# A nanobody against a phosphate ABC transporter substrate-binding protein

Target, from Betaproteobacteria: MHAYLKSALTLALCVPLLAAQAVDDSLAVIAHPGVPKVDATTLQRLYTGRAIEVAGSPVNVVNLTSGNPVRERFLTQVLKTDNERYIAYWTVRRHVGKGVPPRELRSTAEVIEFVQSTPGAVGYVGSADIKPGMNVVFKP

Starting nanobody (VHH): EVQLVESGGGLVQPGRSLTLSCAASGFTFSDYIMGWYRQAPGKQRELVAAIYDDTPYNADSVKGRFTISRDNAKNSIYLQMNSLRPEDTALYYCAAFGEDDLGSYWGQGTQVTVSS

Predicted structure:
């Protein structure tokens, strides 16, 4: 008498069609709660060691490892560079005592965990990895 | 327009010397970290020497043989390469790294070949 109906009427929606293309090309910058929204110029300064704070509070930016497609998109779209040039930049900067490159994490899951557990943490992920409640501080 | 132009490369015998020059235009390079990189066939590009302000750095592989210097009045850096070895054979690039420009400025490179 009860076995009914609930399943039949909640039949699958139509084709989840239109946004499929954007998933691979989209990224977002996420941060620990309390880190304010930032612009591209601020991200450029943070990821090159020219800034270490946002709104007077220290932040800790992280990268994904070389070869990760999300890293390639971030470098191209936000930092306006490529991986070879980004590594070269940090190589000379480190050797002349102007800082160390951001810590590298192996996956977007590690970025999300780090960002959620570490005050001041900032990292980038693909837009498909964003979930409700994440602090998204920048989208290109 | 920002440009870096290397010169002074060539073919030399082992044990000889070369001086590379890099002339910069389009910016005041005294505020930049300047560097020499090299890339040998089949290898990754590597830092050879750098200078920030008047503080030089030399990679261990060339320490004691290569000397970087700069002339702010001419917007130029130099690499004096002494006691050249076959393993120094590479395309040598000048690079500059500024404050607001992740843009590294790079030259086209000058070839150094150390061979009998």
């Amino acid at each position: 008498m009860h076995a009914y109906l609930k399943s039949a009427l909640t039949l699958a929606l139509c084709v989840p069609l239109l946004a499929a293309q954007a998933v691979d090309d989209s990224l977002a910058v996420i941060a620990h709660p309390g880190v304010p929204k930032v612009d591209a110029t601020t991200l450029q300064r943070l990821y090159t060691g020219r800034a270490i704070e946002v709104a007077g509070s220290p932040v800790n930016v992280v990268n994904l490892t070389s070869g990760n497609p999300v890293r390639e998109r971030f470098l191209t779209q936000v930092l306006k560079t490529d991986n070879e040039r980004y590594i070269a930049y940090w190589t000379v900067r480190r050797h002349v005592g102007k800082g160390v490159p951001p810590r590298e994490l192996r996956s977007t899951a590690e970025v999300i965990e780090f960002v959620q557990s570490t005050p001041g943490a900032v990292g980038y992920v693909g837009s498909a990895d964003i979930k409700p409640g994440m602090n998204v501080v920048f989208k290109p | 327009e920002v440009q870096l132009v290397e010169s002074g490369g060539g073919l030399v015998q082992p044990g000889r010397s070369l001086t590379l020059s890099c002339a910069a235009s389009g910016f005041t390079f005294s505020d930049y970290i300047m560097g020499w990189y090299r890339q040998a066939p089949g290898k990754q590009r590597e830092l050879v020497a750098a200078i920030y302000d008047d503080t030089p750095y030399n990679a261990d592989s060339v320490k004691g043989r290569f000397t970087i210097s700069r002339d702010n009045a001419k917007n130029s850096i130099y690499l004096q390469m002494n006691s050249l070895r076959p393993e120094d054979t590479a395309l040598y690039y000048c690079a500059a790294f500024g404050e607001d420009d992740l843009g590294s400025y790079w030259g086209q490179g000058t070839q150094v070949t150390v061979s009998s």

The site centred on a largely helical stretch of the target, from E84 to K98. The nanobody's framework met target E84, R85, A88, T91 and V92. Its CDR1 and CDR2 loops covered target V92, R93, H95, V96 and K98, while CDR3 reached target T48, L79, A88 and Y89. Numbering is sequential along each chain and follows no antibody scheme.

All structures and binding changes came from a model's predictions, and none was measured. Each mutant was compared with the parent sequence, the best design up to that point.

## The middle of CDR3

The first mutant, E99D+G103S, replaced a glutamate that grazed target R50 and a glycine with no stable contact. Predicted binding was essentially unchanged, and the parent sequence stayed. Binder D99 formed salt bridges with target R93 and K98, while S103 stayed free. Exposed charge pairs may barely repay the cost of shedding water.

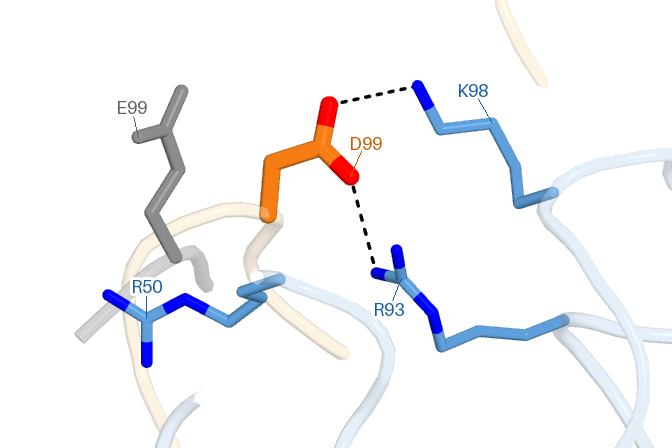
E99D with target R50, R93 and K98, showing the old side chain in gray, the new one in orange and target residues in blue. Each close-up shows one of several predicted models, with close polar atoms joined by dashes; the description keeps to bonds found in a majority of the models.

G103K put lysine in place of the same unengaged glycine. The substitution was predicted to be harmless but was not kept. The lysine found no lasting partner either, which probably explained the lack of effect.

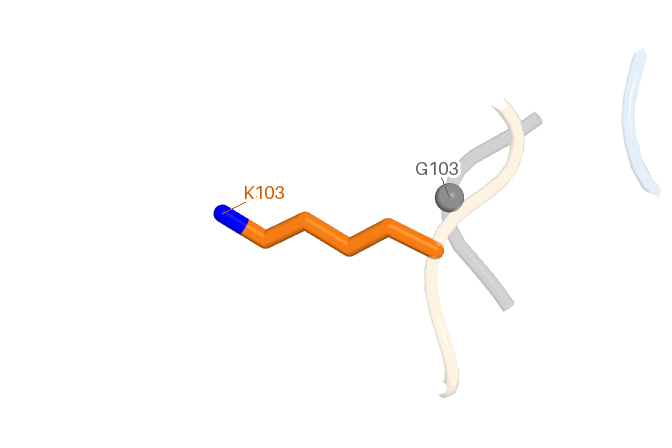
G103K, with no target residue near enough to draw.

## CDR2 and the helix

Y52W replaced a tyrosine lying against target V96 and K98. Predicted binding improved, and the mutant became the parent sequence. Tryptophan kept those contacts and added target V92 and R93, its larger ring plausibly covering more of the valines and the nonpolar stems of the basic residues. The pose shifted: binder E99 paired with target R93, and binder Y37 lost its hydrogen bond to the backbone of target A88.

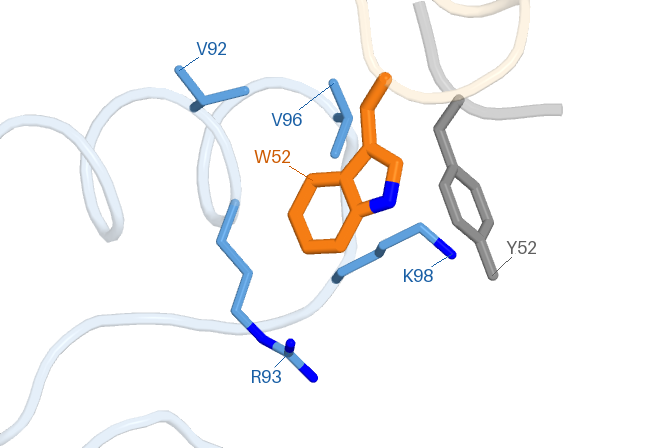
Y52W with target V92, R93, V96 and K98.

## CDR3 beside target R50 and T81

G103K was next made in this new background, where the glycine brushed target K80 and R85. By the model, the mutant was far less likely to bind. Lysine held no steady contact, and in the shifted pose binder W52 left target V92. Repulsion from the nearby basic residues may have contributed in this setting.

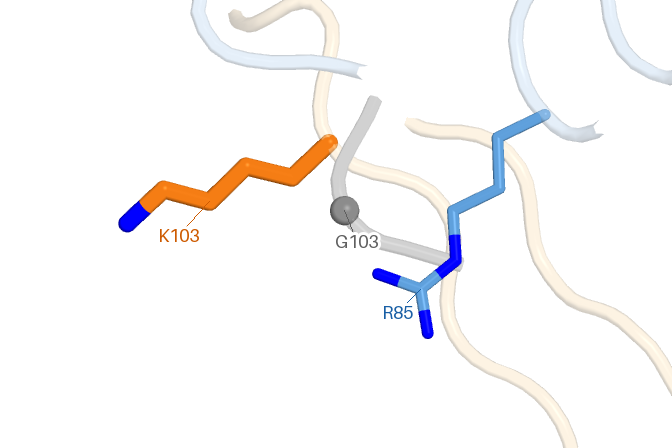
G103K with target R85.

L102G+G103F changed that glycine and a leucine that rested on target T81 and Y89, with its backbone hydrogen-bonded to T81. The pair was predicted to be harmful. Binder F103 took over the packing, against target T48, T81 and Y89, while G102 only skimmed the surface. The pose moved and binder E99 lost its salt bridge to target R93, a possible cost of relocating the bulky group.

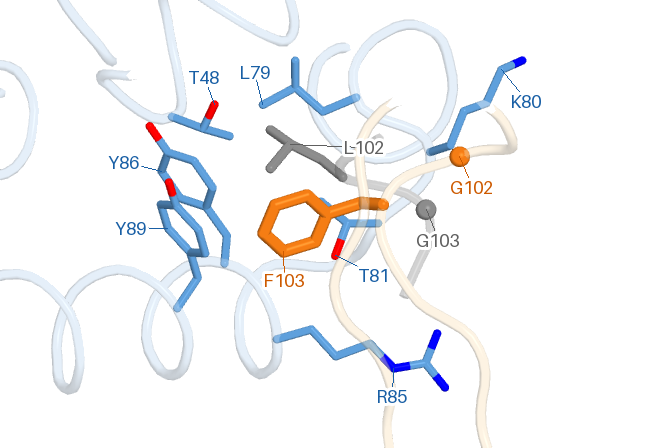
L102G+G103F with target residues including T48, T81 and Y89, the old binder overlaid on the new pose.

In G98Y+E99D, the glycine had no steady partner, whereas the glutamate paired with target R93 and hydrogen-bonded through its backbone to target R50. Predicted binding was reduced. Binder Y98 stayed unengaged, but D99 formed salt bridges with both arginines and a hydrogen bond to target Y89. These contacts did not explain the decline.

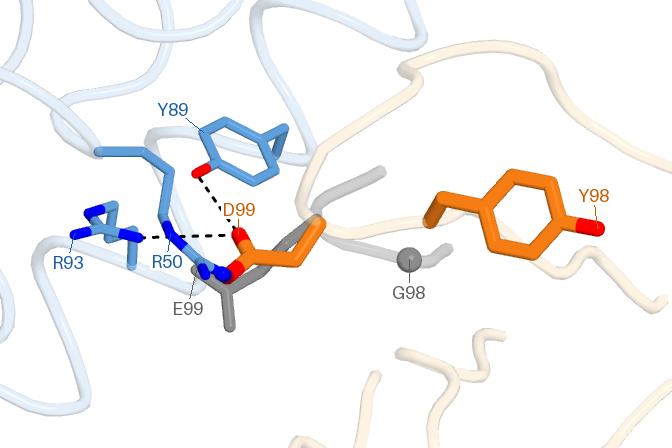
G98Y+E99D with target R50, Y89 and R93.

D100E lengthened an aspartate that formed a salt bridge with target R50. The model rated this mutant less likely to bind. Glutamate only grazed the arginine, and a shift in pose took binder W52 off target V92. The extra methylene may have disturbed the pairing geometry.

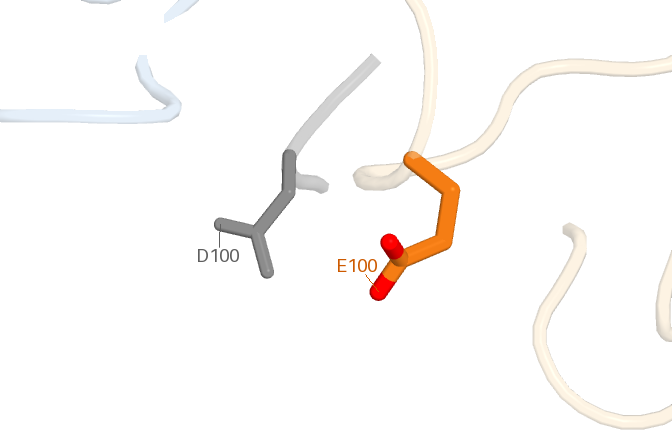
D100E, with the old binder overlaid on the new pose and no target residue near enough to draw.

## The flanks at target H95 and R85

Y57W+D100E combined that substitution with replacement of a tyrosine lying on target T91 and H95. Predicted binding improved, and both were carried forward. Binder W57 kept the tyrosine's partners, and E100 again barely reached target R50. Because D100E alone had been unfavorable, the gain probably depended on the broader ring, although Y57W was never tried alone.

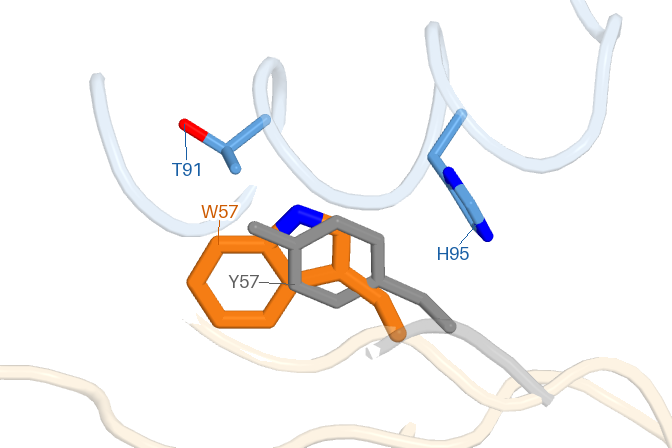
Y57W with target T91 and H95.

S104G removed a serine side chain at a position lightly touching target R85. This was predicted to be helpful and entered the parent sequence. Glycine touched the arginine just as lightly, so the contacts offered no explanation, though added backbone freedom may have let CDR3 settle.

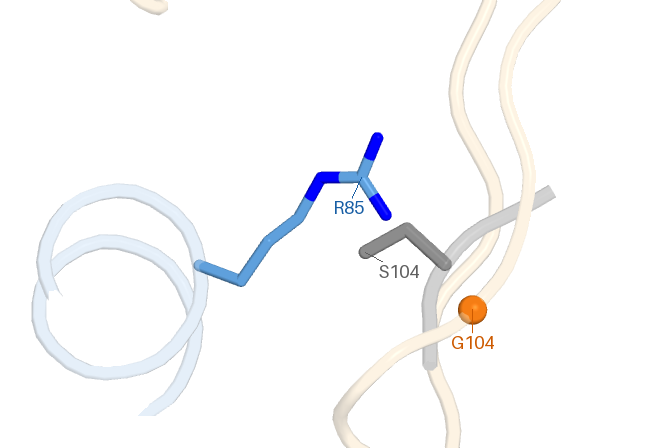
S104G with target R85.

G104M then replaced this glycine beside target R85 with methionine. Predicted binding was sharply reduced. Methionine packed against the arginine, but binder F97 lost target A88 and Y89, and binder E99 also left that tyrosine. The added bulk seemingly bought local contact at its neighbours' expense.

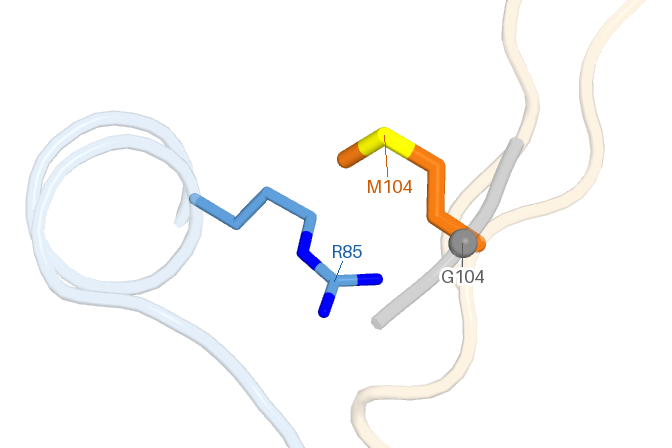
G104M with target R85.

W57T+Y105E exchanged the tryptophan on target T91 and H95 and a tyrosine without stable contacts. The combination was predicted to be very harmful. Binder T57 retained only target H95, E105 found no partner, and the altered pose drew binder W52 away from target V92 and R93. Loss of the large ring was a plausible cause, but the substitutions were not separated.

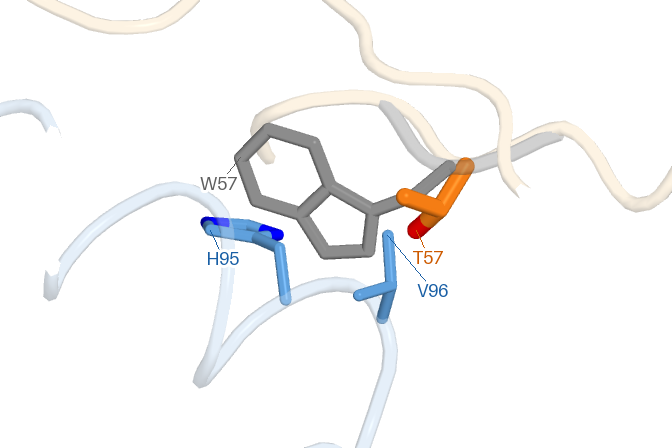
W57T with target H95 and V96, the old binder overlaid on the new pose.

## The CDR2 contact surface

W52L replaced the tryptophan that by now spanned target Y89, V92, R93, V96 and K98. Predicted binding was reduced. Leucine reached only target V96, suggesting that a hydrophobic side chain also needed breadth here.

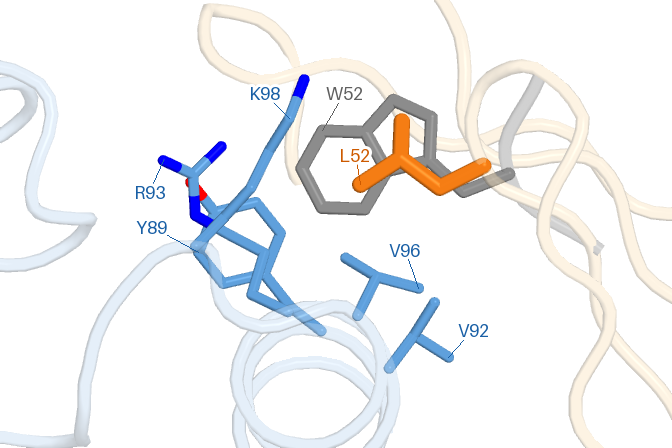
W52L with target Y89, V92, R93, V96 and K98.

P56Y changed a proline whose backbone accepted a hydrogen bond from target H95. The mutant was much less likely to bind, by the model. Tyrosine made no lasting contact, the pose changed, and binder W52 lost target V92 and R93. Proline's rigidity had probably held the loop in register.

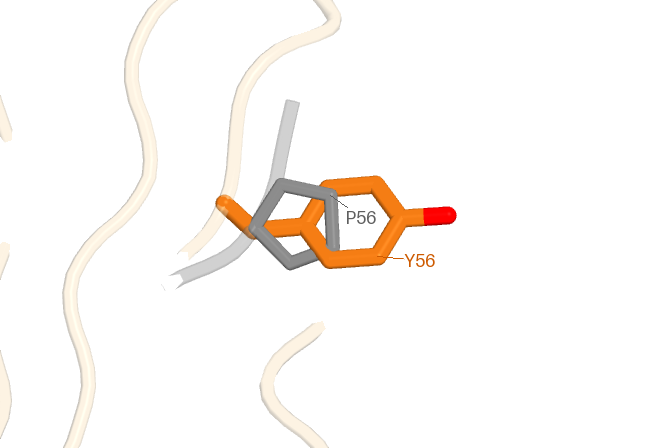
P56Y, with the old binder overlaid on the new pose and no target residue near enough to draw.

W52D put a short acid in place of the ring covering the target's Y89 to K98 patch. Predicted binding was greatly reduced. Aspartate paired with target K98 and touched target V96, but the nanobody shifted and binder P56 lost its bond to target H95. The charge pair apparently could not replace the packing.

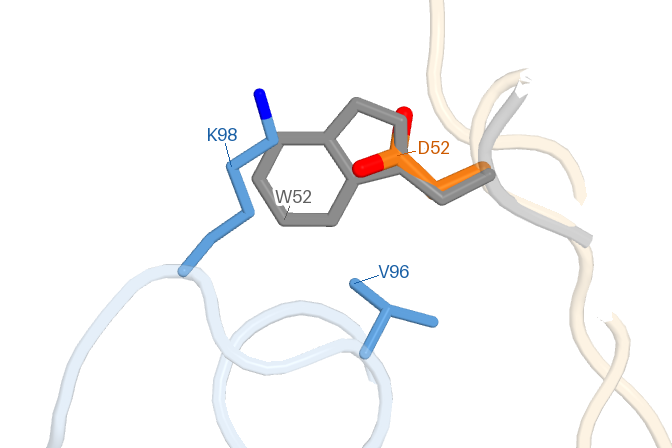
W52D with target V96 and K98, the old binder overlaid on the new pose.

W52E exchanged the same ring for a longer acid. It was predicted to be strongly harmful, although glutamate formed salt bridges with target R93 and K98 and touched target V96. Despite its positive charge, this patch seemed to favor nonpolar cover.

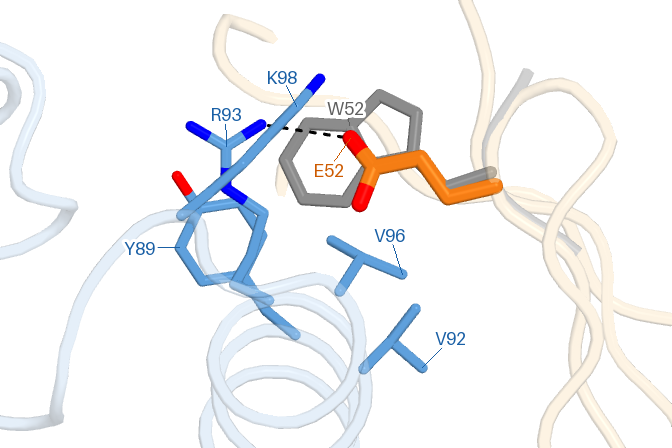
W52E with target Y89, V92, R93, V96 and K98.

## Along the helix, from target R85 to K98

G103K was now made in a parent sequence whose glycine hydrogen-bonded through its backbone to target R85. Predicted binding improved, and the lysine was kept. The backbone bond persisted, binder Y37 gained hydrogen bonds to target E84 and R85, and binder F97 settled against that arginine. Binder R45 lost its salt bridge to target E84, and binder L102 its backbone bond to target T81. The benefit thus appeared indirect. Since G103K had earlier been neutral and then very unfavorable, its effect likely depended on how other substitutions had seated the loop.

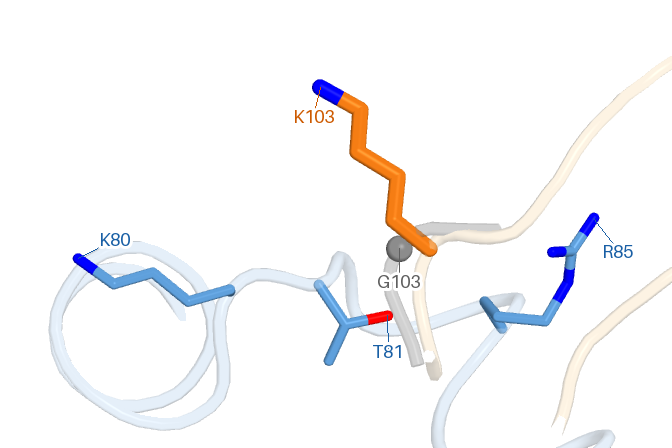
G103K with target K80, T81 and R85.

W52Q introduced a neutral amide where tryptophan still lay across target Y89, V92, R93, V96 and K98. The model found this mutant far less likely to bind. Glutamine held only target K98, and binder Y37 lost its new hydrogen bonds, suggesting that the ring also steadied distant contacts.

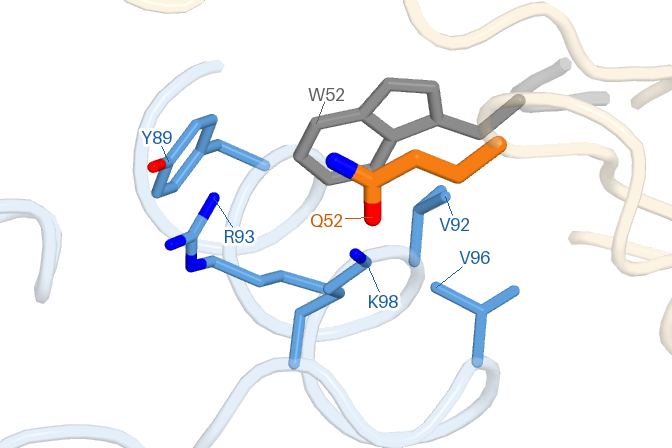
W52Q with target Y89, V92, R93, V96 and K98.

## The whole interface

The best design carried Y52W+Y57W+D100E+G103K+S104G. Its predicted binding was greatly improved over the start, and its interface was modelled with confidence.

Final nanobody: EVQLVESGGGLVQPGRSLTLSCAASGFTFSDYIMGWYRQAPGKQRELVAAIWDDTPWNADSVKGRFTISRDNAKNSIYLQMNSLRPEDTALYYCAAFGEEDLKGYWGQGTQVTVSS

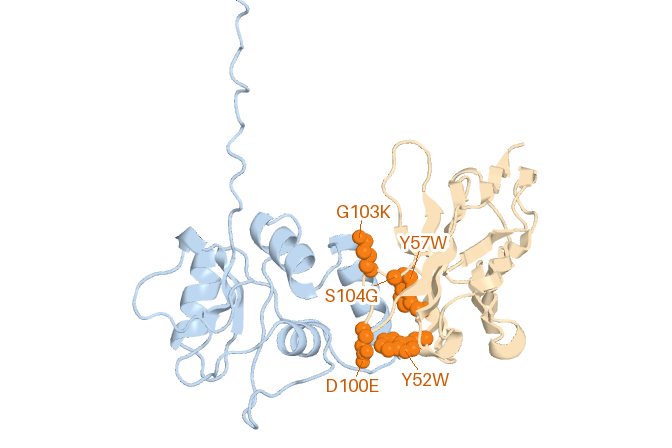
The final complex, with the target pale blue, the binder pale orange and side chains that differ from the start as orange spheres.

The predictions favored broad aromatic cover of the target helix. Binder position 52 did best with tryptophan across target Y89, V92, R93, V96 and K98. Proline at binder 56 and, less certainly, tryptophan at 57 secured the edge at target H95.

In CDR3, the favored arrangement placed binder F97 and L102 against target Y89, with acids at binder 99 and 100 facing target R93 and R50. Glycine suited binder 104, whereas lysine at 103 helped only with the other retained substitutions present.

The predictions argued against smaller or polar residues at binder 52, tyrosine in place of the proline at 56, and bulk at 104. They also disfavored new salt bridges that came at the expense of broad packing on the helix.